# Fitting a minibinder to a deaminase-reductase domain

How do you cover a hydrophobic cleft when much of its rim is acidic? That is the problem posed by this site on a bacterial bifunctional deaminase-reductase C-terminal domain-containing protein. Leucines, valines and aromatic rings lie beside carboxylates and exposed backbone, which need water or a hydrogen-bonding partner.

Target sequence: MQRKVKLFIAPSLDCYIARSDGSVDWLFTDGDYGYAKFYDSIDTVIMGRETYETVLKLEEHPYKDKKCYVFTRNPGEKYRNVEFVSDVVGVTESLVRSTEGKDIWLEGGGEINSILLDAGLIHEIIVSVHPIILGSGIPMFNNGIKQADMKLVDLVRYDNGLVQMHYQLLDALLI

The starting design is a helical minibinder of 71 residues: MEELKKEIIKELKKMSNEELQKLSKELFKSGFKSEGAQAAAQLFRRARAEGDKEKMIKIAANIIIEIIKKQ

Computed backbone of the complex, before any changes:
């Protein structure tokens, strides 16, 4: 079974993942919204350096039951469950080609999302759209990314106005 | 800073899960200046969904300490 790269992410309606100052006070924190089931479905997390540094401030051993790859231009030695890499495309291709393991969580941010989308290495997007227009902020995908066509495979509506959509990317690289 | 964190945890233990959730909105307004802040909110969301009040408190305390460090 081919492993799949899944982007599990929560944007505003106008596709920002944080305000310009980085704040996320607008995210609903009153429910799980499918996170626990998703987390159990993956064994590997790919994230940017800023995301890693943020979760380190909150937990001593983030995602300790998962293999983590942190994208950085200055890779260093492996630390616990974390490997620091500068070639996120090559690492992701190797993971997808593996015949063993569970799926791969692309945690973000926008730069790494954009790189992997353009490389055809995002297979699924699970997007929790919050009922807010931010007007500006940190984007879910950078400008200038390639067009990617998708198929809707599931949708969950919540009473608070959050809509979670599950898309398959039609042109994603298959091994 | 460990003594201050212990006092913060002591005060947070007095709060309900609903009060902690409401506090988190203020904390995510001030706490982190990066797209990594979404990961923090997801960790809090998971802790609340699991009924893990101790983890909610630890996350909130760590964010408060980060806010204090930036003053």
């Amino acid at each position: 079974m081919q492993r799949k790269v899944k982007l599990f992410i929560a944007p505003s309606l106008d596709c920002y993942i944080a305000r310009s100052d980085g704040s996320v006070d607008w995210l609903f924190t009153d429910g799980d919204y499918g996170y626990a089931k998703f987390y159990d479905s993956i064994d590997t997390v790919i994230m940017g350096r800023e995301t890693y540094e943020t979760v380190l401030k909150l937990e001593e051993h983030p995602y300790k039951d998962k293999k983590c790859y942190v994208f950085t231009r200055n890779p260093g030695e492996k630390y616990r469950n974390v490997e620091f890499v500068s070639d996120v495309v090559g690492v992701t291709e190797s993971l997808v080609r593996s015949t063993e393991g569970k799926d791969i969580w692309l945690e973000g941010g926008g730069e790494i999302n954009s790189i992997l989308l353009d490389a055809g290495l995002i297979h699924e997007i699970i997007v929790s759209v919050h009922p807010i227009i931010l007007g500006s902020g940190i984007p879910m995908f950078n400008n200038g990314i390639k067009q990617a066509d998708m198929k809707l495979v599931d949708l969950v509506r919540y009473d608070n106005g959050l809509v979670q959509m599950h898309y398959q990317l039609l042109d994603a690289l298959l091994i | 800073m460990e003594e201050l964190k212990k006092e913060i945890i002591k005060e947070l233990k007095k709060m309900s899960n609903e009060e902690l959730q409401k506090l988190s909105k203020e904390l995510f307004k001030s706490g982190f200046k990066s797209e990594g802040a979404q990961a923090a909110a997801q960790l809090f969301r998971r802790a609340r969904a699991e009924g893990d009040k101790e983890k909610m408190i630890k996350i909130a305390a760590n964010i408060i300490i980060e806010i204090i460090k930036k003053q």

Every structure and outcome here comes from computational prediction, with nothing measured at the bench. Each trial mutates the incumbent, the best binder so far, and is compared with it.

## Trial 1: I8->L + K29->W + E66->K

The calculation strongly disfavors I8->L + K29->W + E66->K, finding no reliable pose. In the incumbent, binder K29 rests against target D25, binder E66 forms a salt bridge with target K57, and binder I8 has no steady partner. Reversing the charge at 66 plausibly hurts, though its effect is not isolated.

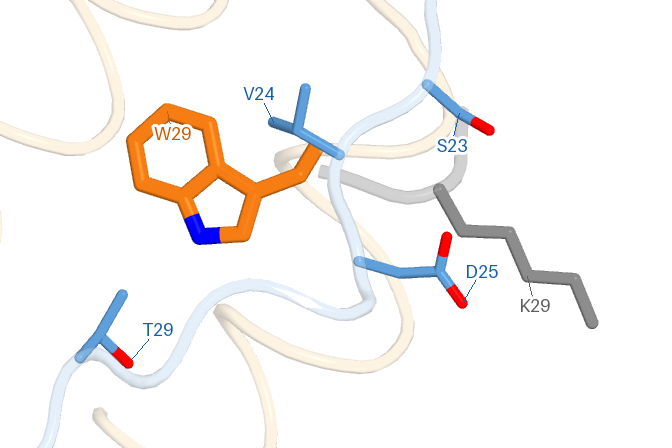
K29->W overlaid on the incumbent's pose near target V24 and D25, with the old side chain gray, the new one orange and target residues blue. Each close-up shows one of several predicted models, with close polar atoms joined by dashes; only those that persist from model to model count as bonds in the text.

## Trial 2: A40->K + L43->I + R46->E

A40->K + L43->I + R46->E, all in helix 3, is disfavored. Binder positions 40 and 43 keep their partners. Position 46, however, loses target Y39 and places a carboxylate near target E59, suggesting charge repulsion.

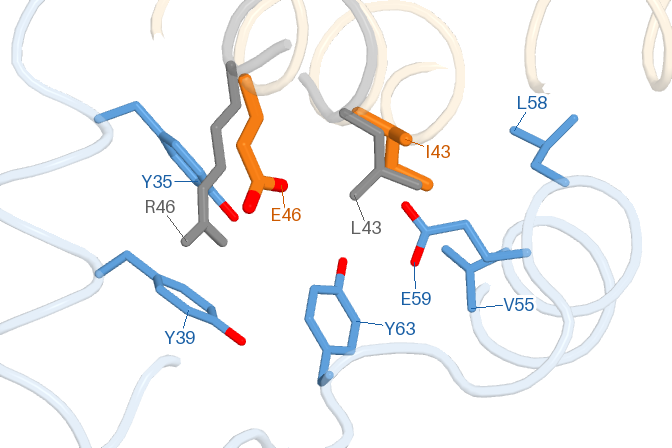
L43->I + R46->E beside target Y35, Y39, L58 and E59.

## Trial 3: F28->N + S34->F + A37->Y + Q38->S

F28->N + S34->F + A37->Y + Q38->S is heavily disfavored, and the binder cannot be placed with confidence. Binder Q38 originally hydrogen-bonds to the backbone of target A10 and I17, which serine may be too short to reach. The other mutations alter side chains that meet target V24, E50 and T54, so several causes are possible.

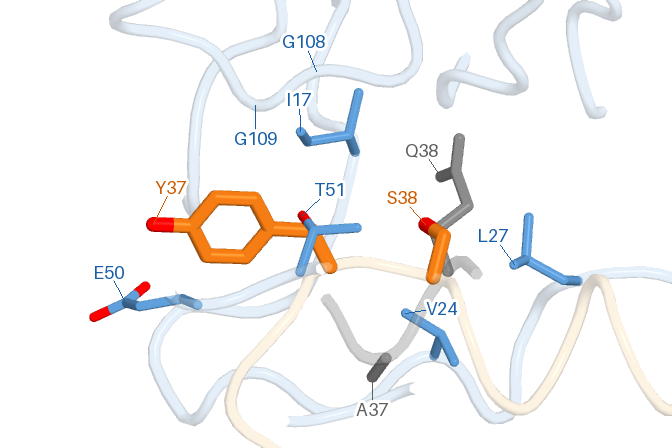
A37->Y + Q38->S superimposed on the incumbent's pose near target I17, V24 and L27.

## Trial 4: A37->L + A39->F + L43->V + A49->L

With A37->L + A39->F + L43->V + A49->L, the design is strongly disfavored and its placement uncertain. Binder A37 had touched target V24, while binder A39 grazed target V55 and E107. Larger residues may crowd these spots, and shortening binder L43 could weaken its packing against target V55 and L58.

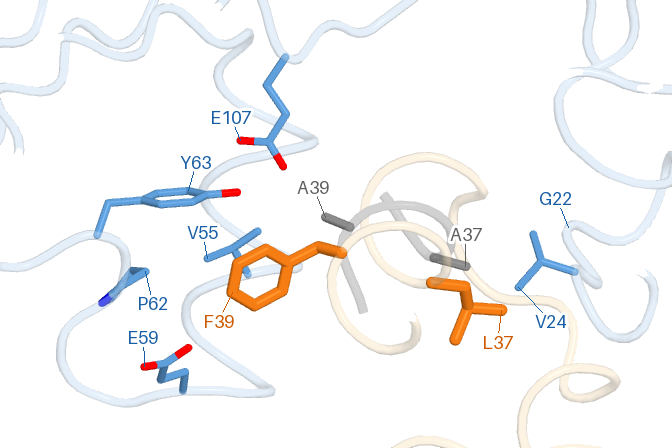
A37->L + A39->F among target V24, V55, Y63 and E107.

## Trial 5: F32->M + E35->S + A39->L

The calculation disfavors F32->M + E35->S + A39->L. Binder F32 spans target T54, K57 and L58, whereas methionine reaches only L58. Serine at 35 removes a negative charge near target E50 but gives up hydrogen bonds to the backbone of target G109 and G110. Leucine at 39 adds packing against target V55 and E107, apparently without making up the difference.

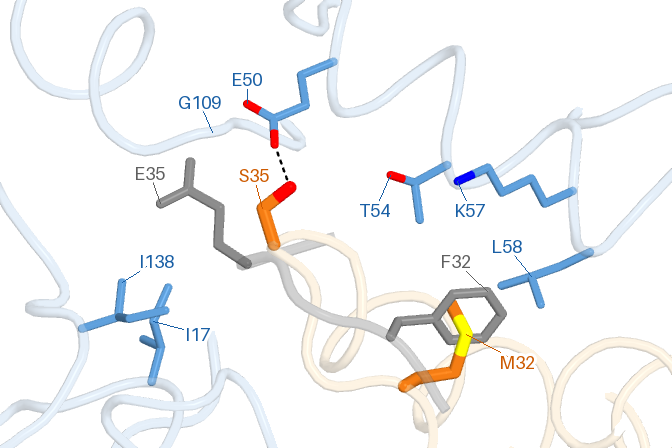
F32->M + E35->S with target E50, T54, L58 and G109.

## Trial 6: F28->W + K33->E + A41->E

F28->W + K33->E + A41->E is also disfavored. The tryptophan still touches target V24, but the backbone hydrogen bond between them disappears. Binder E41 meets target T29, while binder E33 trades contact with target D21 for a probably repulsive position near target E50.

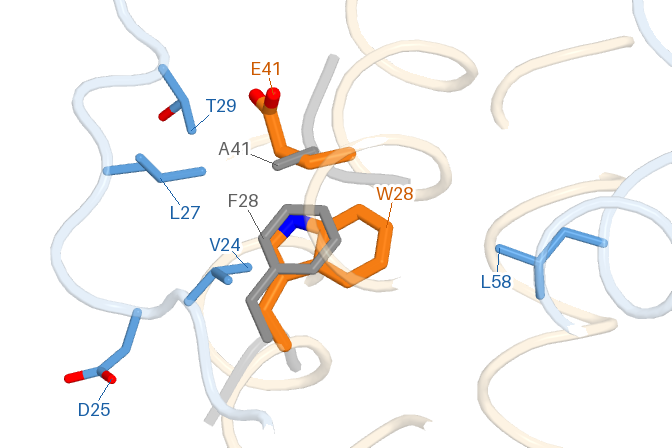
F28->W + A41->E near target V24, L27 and T29.

## Trial 7: G36->T + A40->M + N62->Y

The incumbent is favored over G36->T + A40->M + N62->Y. The larger side chains collectively cover target T54, K57 and L58, but binder F32 loses those same residues. Position 62 also stops hydrogen-bonding to the backbone of target L58. The added bulk seems to displace existing packing.

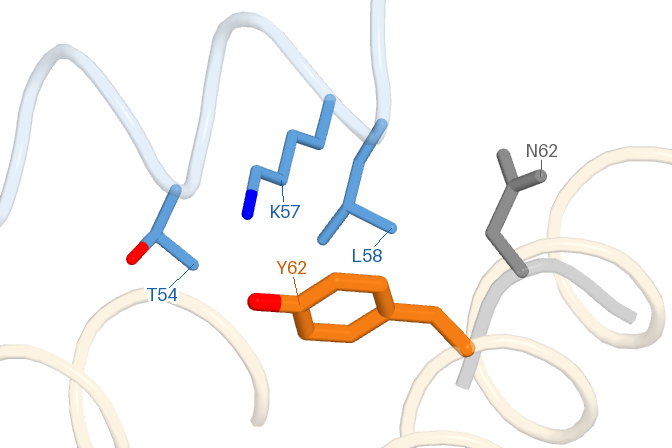
N62->Y alongside target T54, K57 and L58.

## Trial 8: Q21->K + A41->T + R45->I

Q21->K + A41->T + R45->I comes out about neutral, so the starting design stays. Lysine at 21 loses a hydrogen bond to target T29, and isoleucine at 45 loses one to the backbone of target F28. In exchange, binder T41 and I45 both settle against target T29. These gains and losses may roughly cancel.

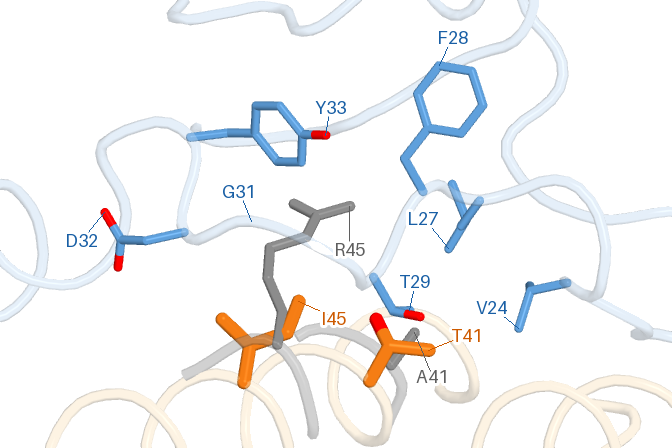
A41->T + R45->I beside target L27, F28, T29 and D32.

## Trial 9: K33->A + S34->A + R45->I

K33->A + S34->A + R45->I is favored, and all three mutations carry forward into a new incumbent. In the binder's loop, position 33 switches from target D21 to T54, while position 34 gives up its hydrogen bond to that threonine. Binder I45 again lies against target T29 and D32, and binder K25 gains a hydrogen bond to the backbone of target L27.

Smaller loop residues may let the binder seat more comfortably. R45->I also appeared in the neutral trial 8, so its own contribution remains unclear.

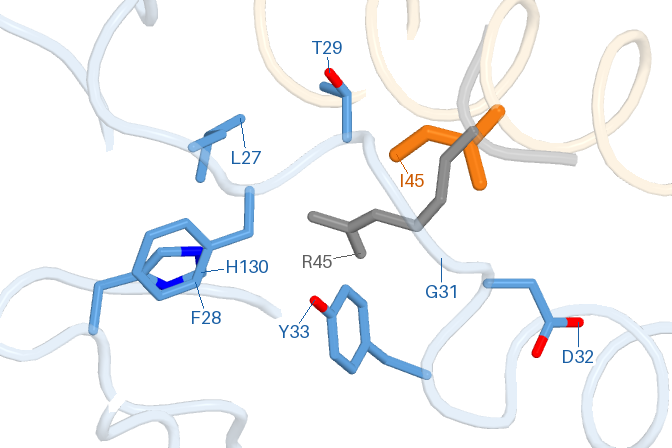
R45->I with target F28, T29, G31 and D32.

## Trial 10: F28->Y + K29->L + A49->E + I63->Q

Against the new incumbent, F28->Y + K29->L + A49->E + I63->Q is strongly disfavored. Like tryptophan earlier, tyrosine at 28 keeps touching target V24 but loses backbone hydrogen bonding. Binder E49 brings an acid against target D32, and binder Q63 offers a polar amide to target L58, which loses contact with binder L43. Both pairings look chemically mismatched.

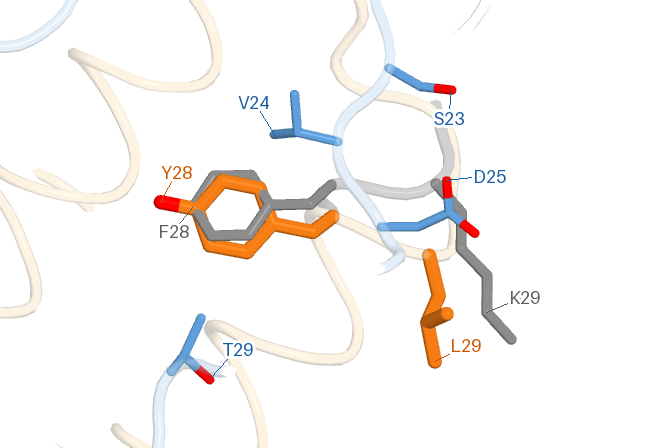
F28->Y + K29->L next to target V24 and D25.

## Trial 11: Q21->L + F28->H + A40->D + K55->L

Q21->L + F28->H + A40->D + K55->L is disfavored by a wide margin, with no dependable model of the complex. Leucine cannot reproduce the side-chain hydrogen bond from binder Q21 to target T29. Histidine at 28 and aspartate at 40 would also bring polarity toward target V24 and L58, which may be costly.

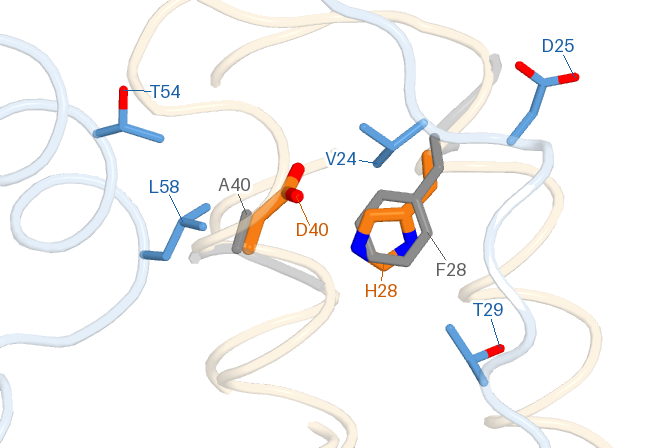
F28->H + A40->D overlaid on the incumbent's pose near target V24, T54 and L58.

## Trial 12: A41->R + K55->M + I59->A

The calculation heavily disfavors A41->R + K55->M + I59->A. Where alanine only grazed the target, binder R41 packs against target L27 and hydrogen-bonds to the backbone of target F28. Positions 55 and 59 remain marginal contacts. Elsewhere, binder L43 loses target V55 and Y63, and binder K25 loses its bond to target L27. The binder may have shifted, but the contacts do not clearly explain so large a drop.

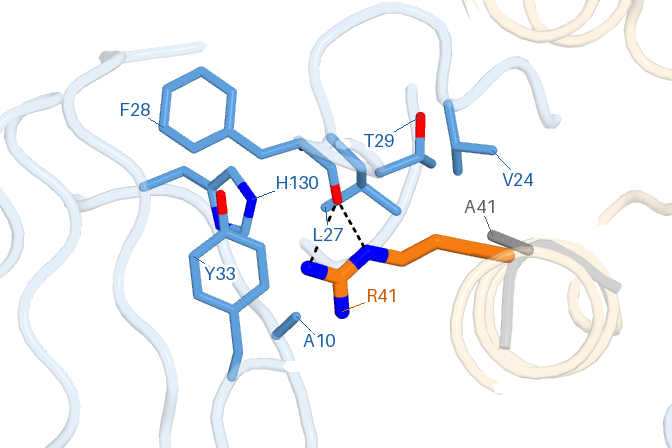
A41->R among target V24, L27, F28 and T29.

## Trial 13: Q21->R + E35->G + A37->G + Q42->Y

The calculation favors Q21->R + E35->G + A37->G + Q42->Y, and all four join the incumbent. Binder R21 keeps the hydrogen bond to target T29 and adds packing against target T29 and the acidic D30. Glycine at 35 removes the like charge near target E50 and hydrogen-bonds through its backbone to target T54. Glycine at 37 eases away from target V24, while binder Y42 retains target Y35 and also reaches target F8.

Better charge matching and aromatic packing are plausible reasons, though no single mutation can take the credit.

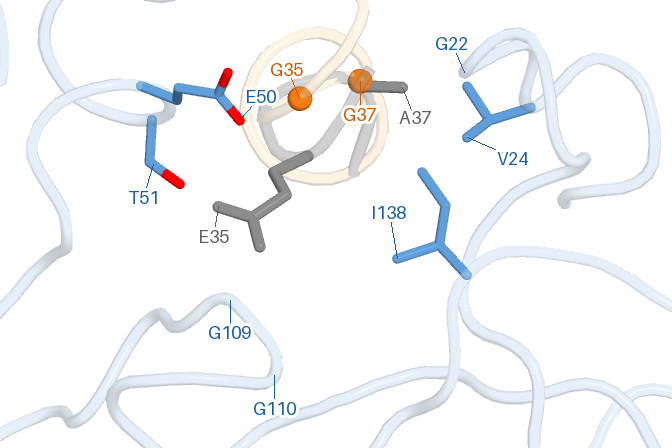
E35->G + A37->G near target V24, E50 and G109.

## Trial 14: F28->E + K29->N + G35->Y

F28->E + K29->N + G35->Y is strongly disfavored and yields no trustworthy pose. Binder F28 had covered target V24 and D25, with binder K29 also against that aspartate. Adding an acid and removing a base probably suits this patch poorly. Tyrosine at 35 may also disturb the loop's backbone bond to target T54.

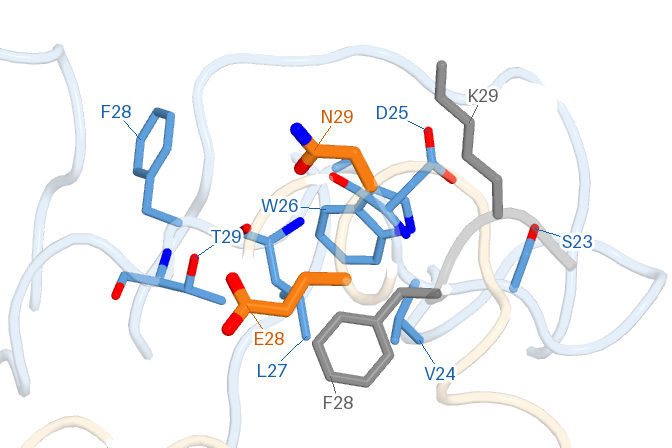
F28->E + K29->N superimposed on the incumbent's pose beside target V24 and D25.

## Trial 15: R21->M + A33->V + I45->V + E66->P

R21->M + A33->V + I45->V + E66->P is sharply disfavored. Methionine loses the hydrogen bond to target T29, while proline removes the salt bridge to target K57 and may distort helix 4. Position 33 moves from target T54 to E50, and binder G35 loses its bond to target T54. Valine at 45 keeps isoleucine's partners.

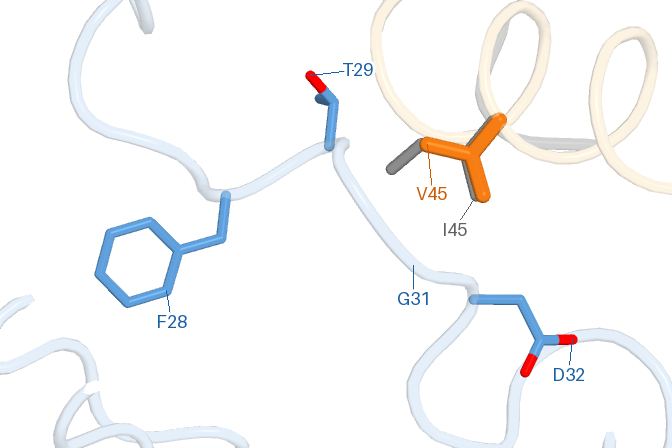
I45->V against target T29 and D32.

## What this target wants

The best design is that of trial 13, which combines Q21->R + K33->A + S34->A + E35->G + A37->G + Q42->Y + R45->I. The calculation strongly favors it over the start and models its interface with confidence.

Final sequence: MEELKKEIIKELKKMSNEELRKLSKELFKSGFAAGGGQAAAYLFIRARAEGDKEKMIKIAANIIIEIIKKQ

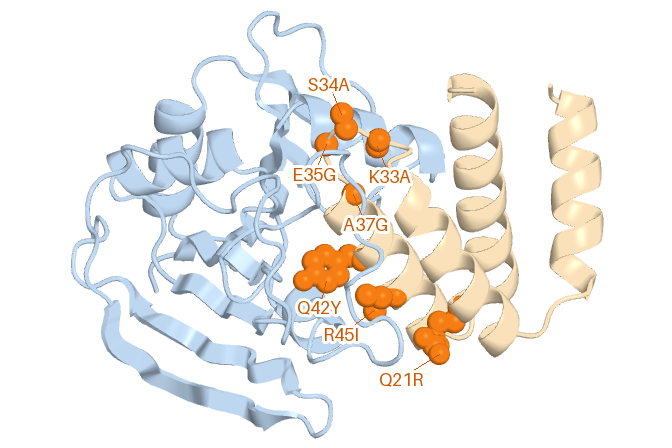
The final complex, with the target pale blue, the binder pale orange and side chains that differ from the start as orange spheres.

In the cleft, the predictions favor a glutamine at binder position 38 that reaches the backbone of target A10 and I17, and an aromatic ring at 42 against target F8 and Y35. Hydrophobic binder residues F32, L43 and I63 surround target L58, flanked by salt bridges from binder K55 to target E59 and from binder E66 to target K57.

Along the target's acidic loop from V24 to D32, the favored binder offers basic hydrogen-bond donors at 21, 25 and 48, isoleucine at 45 and phenylalanine at 28. Every replacement of that phenylalanine was disfavored, though always alongside other mutations. At binder positions 33, 34, 35 and 37, the predictions lean toward alanine and glycine.

They argue against bulk in that stretch, acids facing the target's carboxylates, and polar substitutions at binder positions 40 and 63 beside target L58. All these lessons come from combined mutations, and they suggest judging each new contact together with whatever it displaces.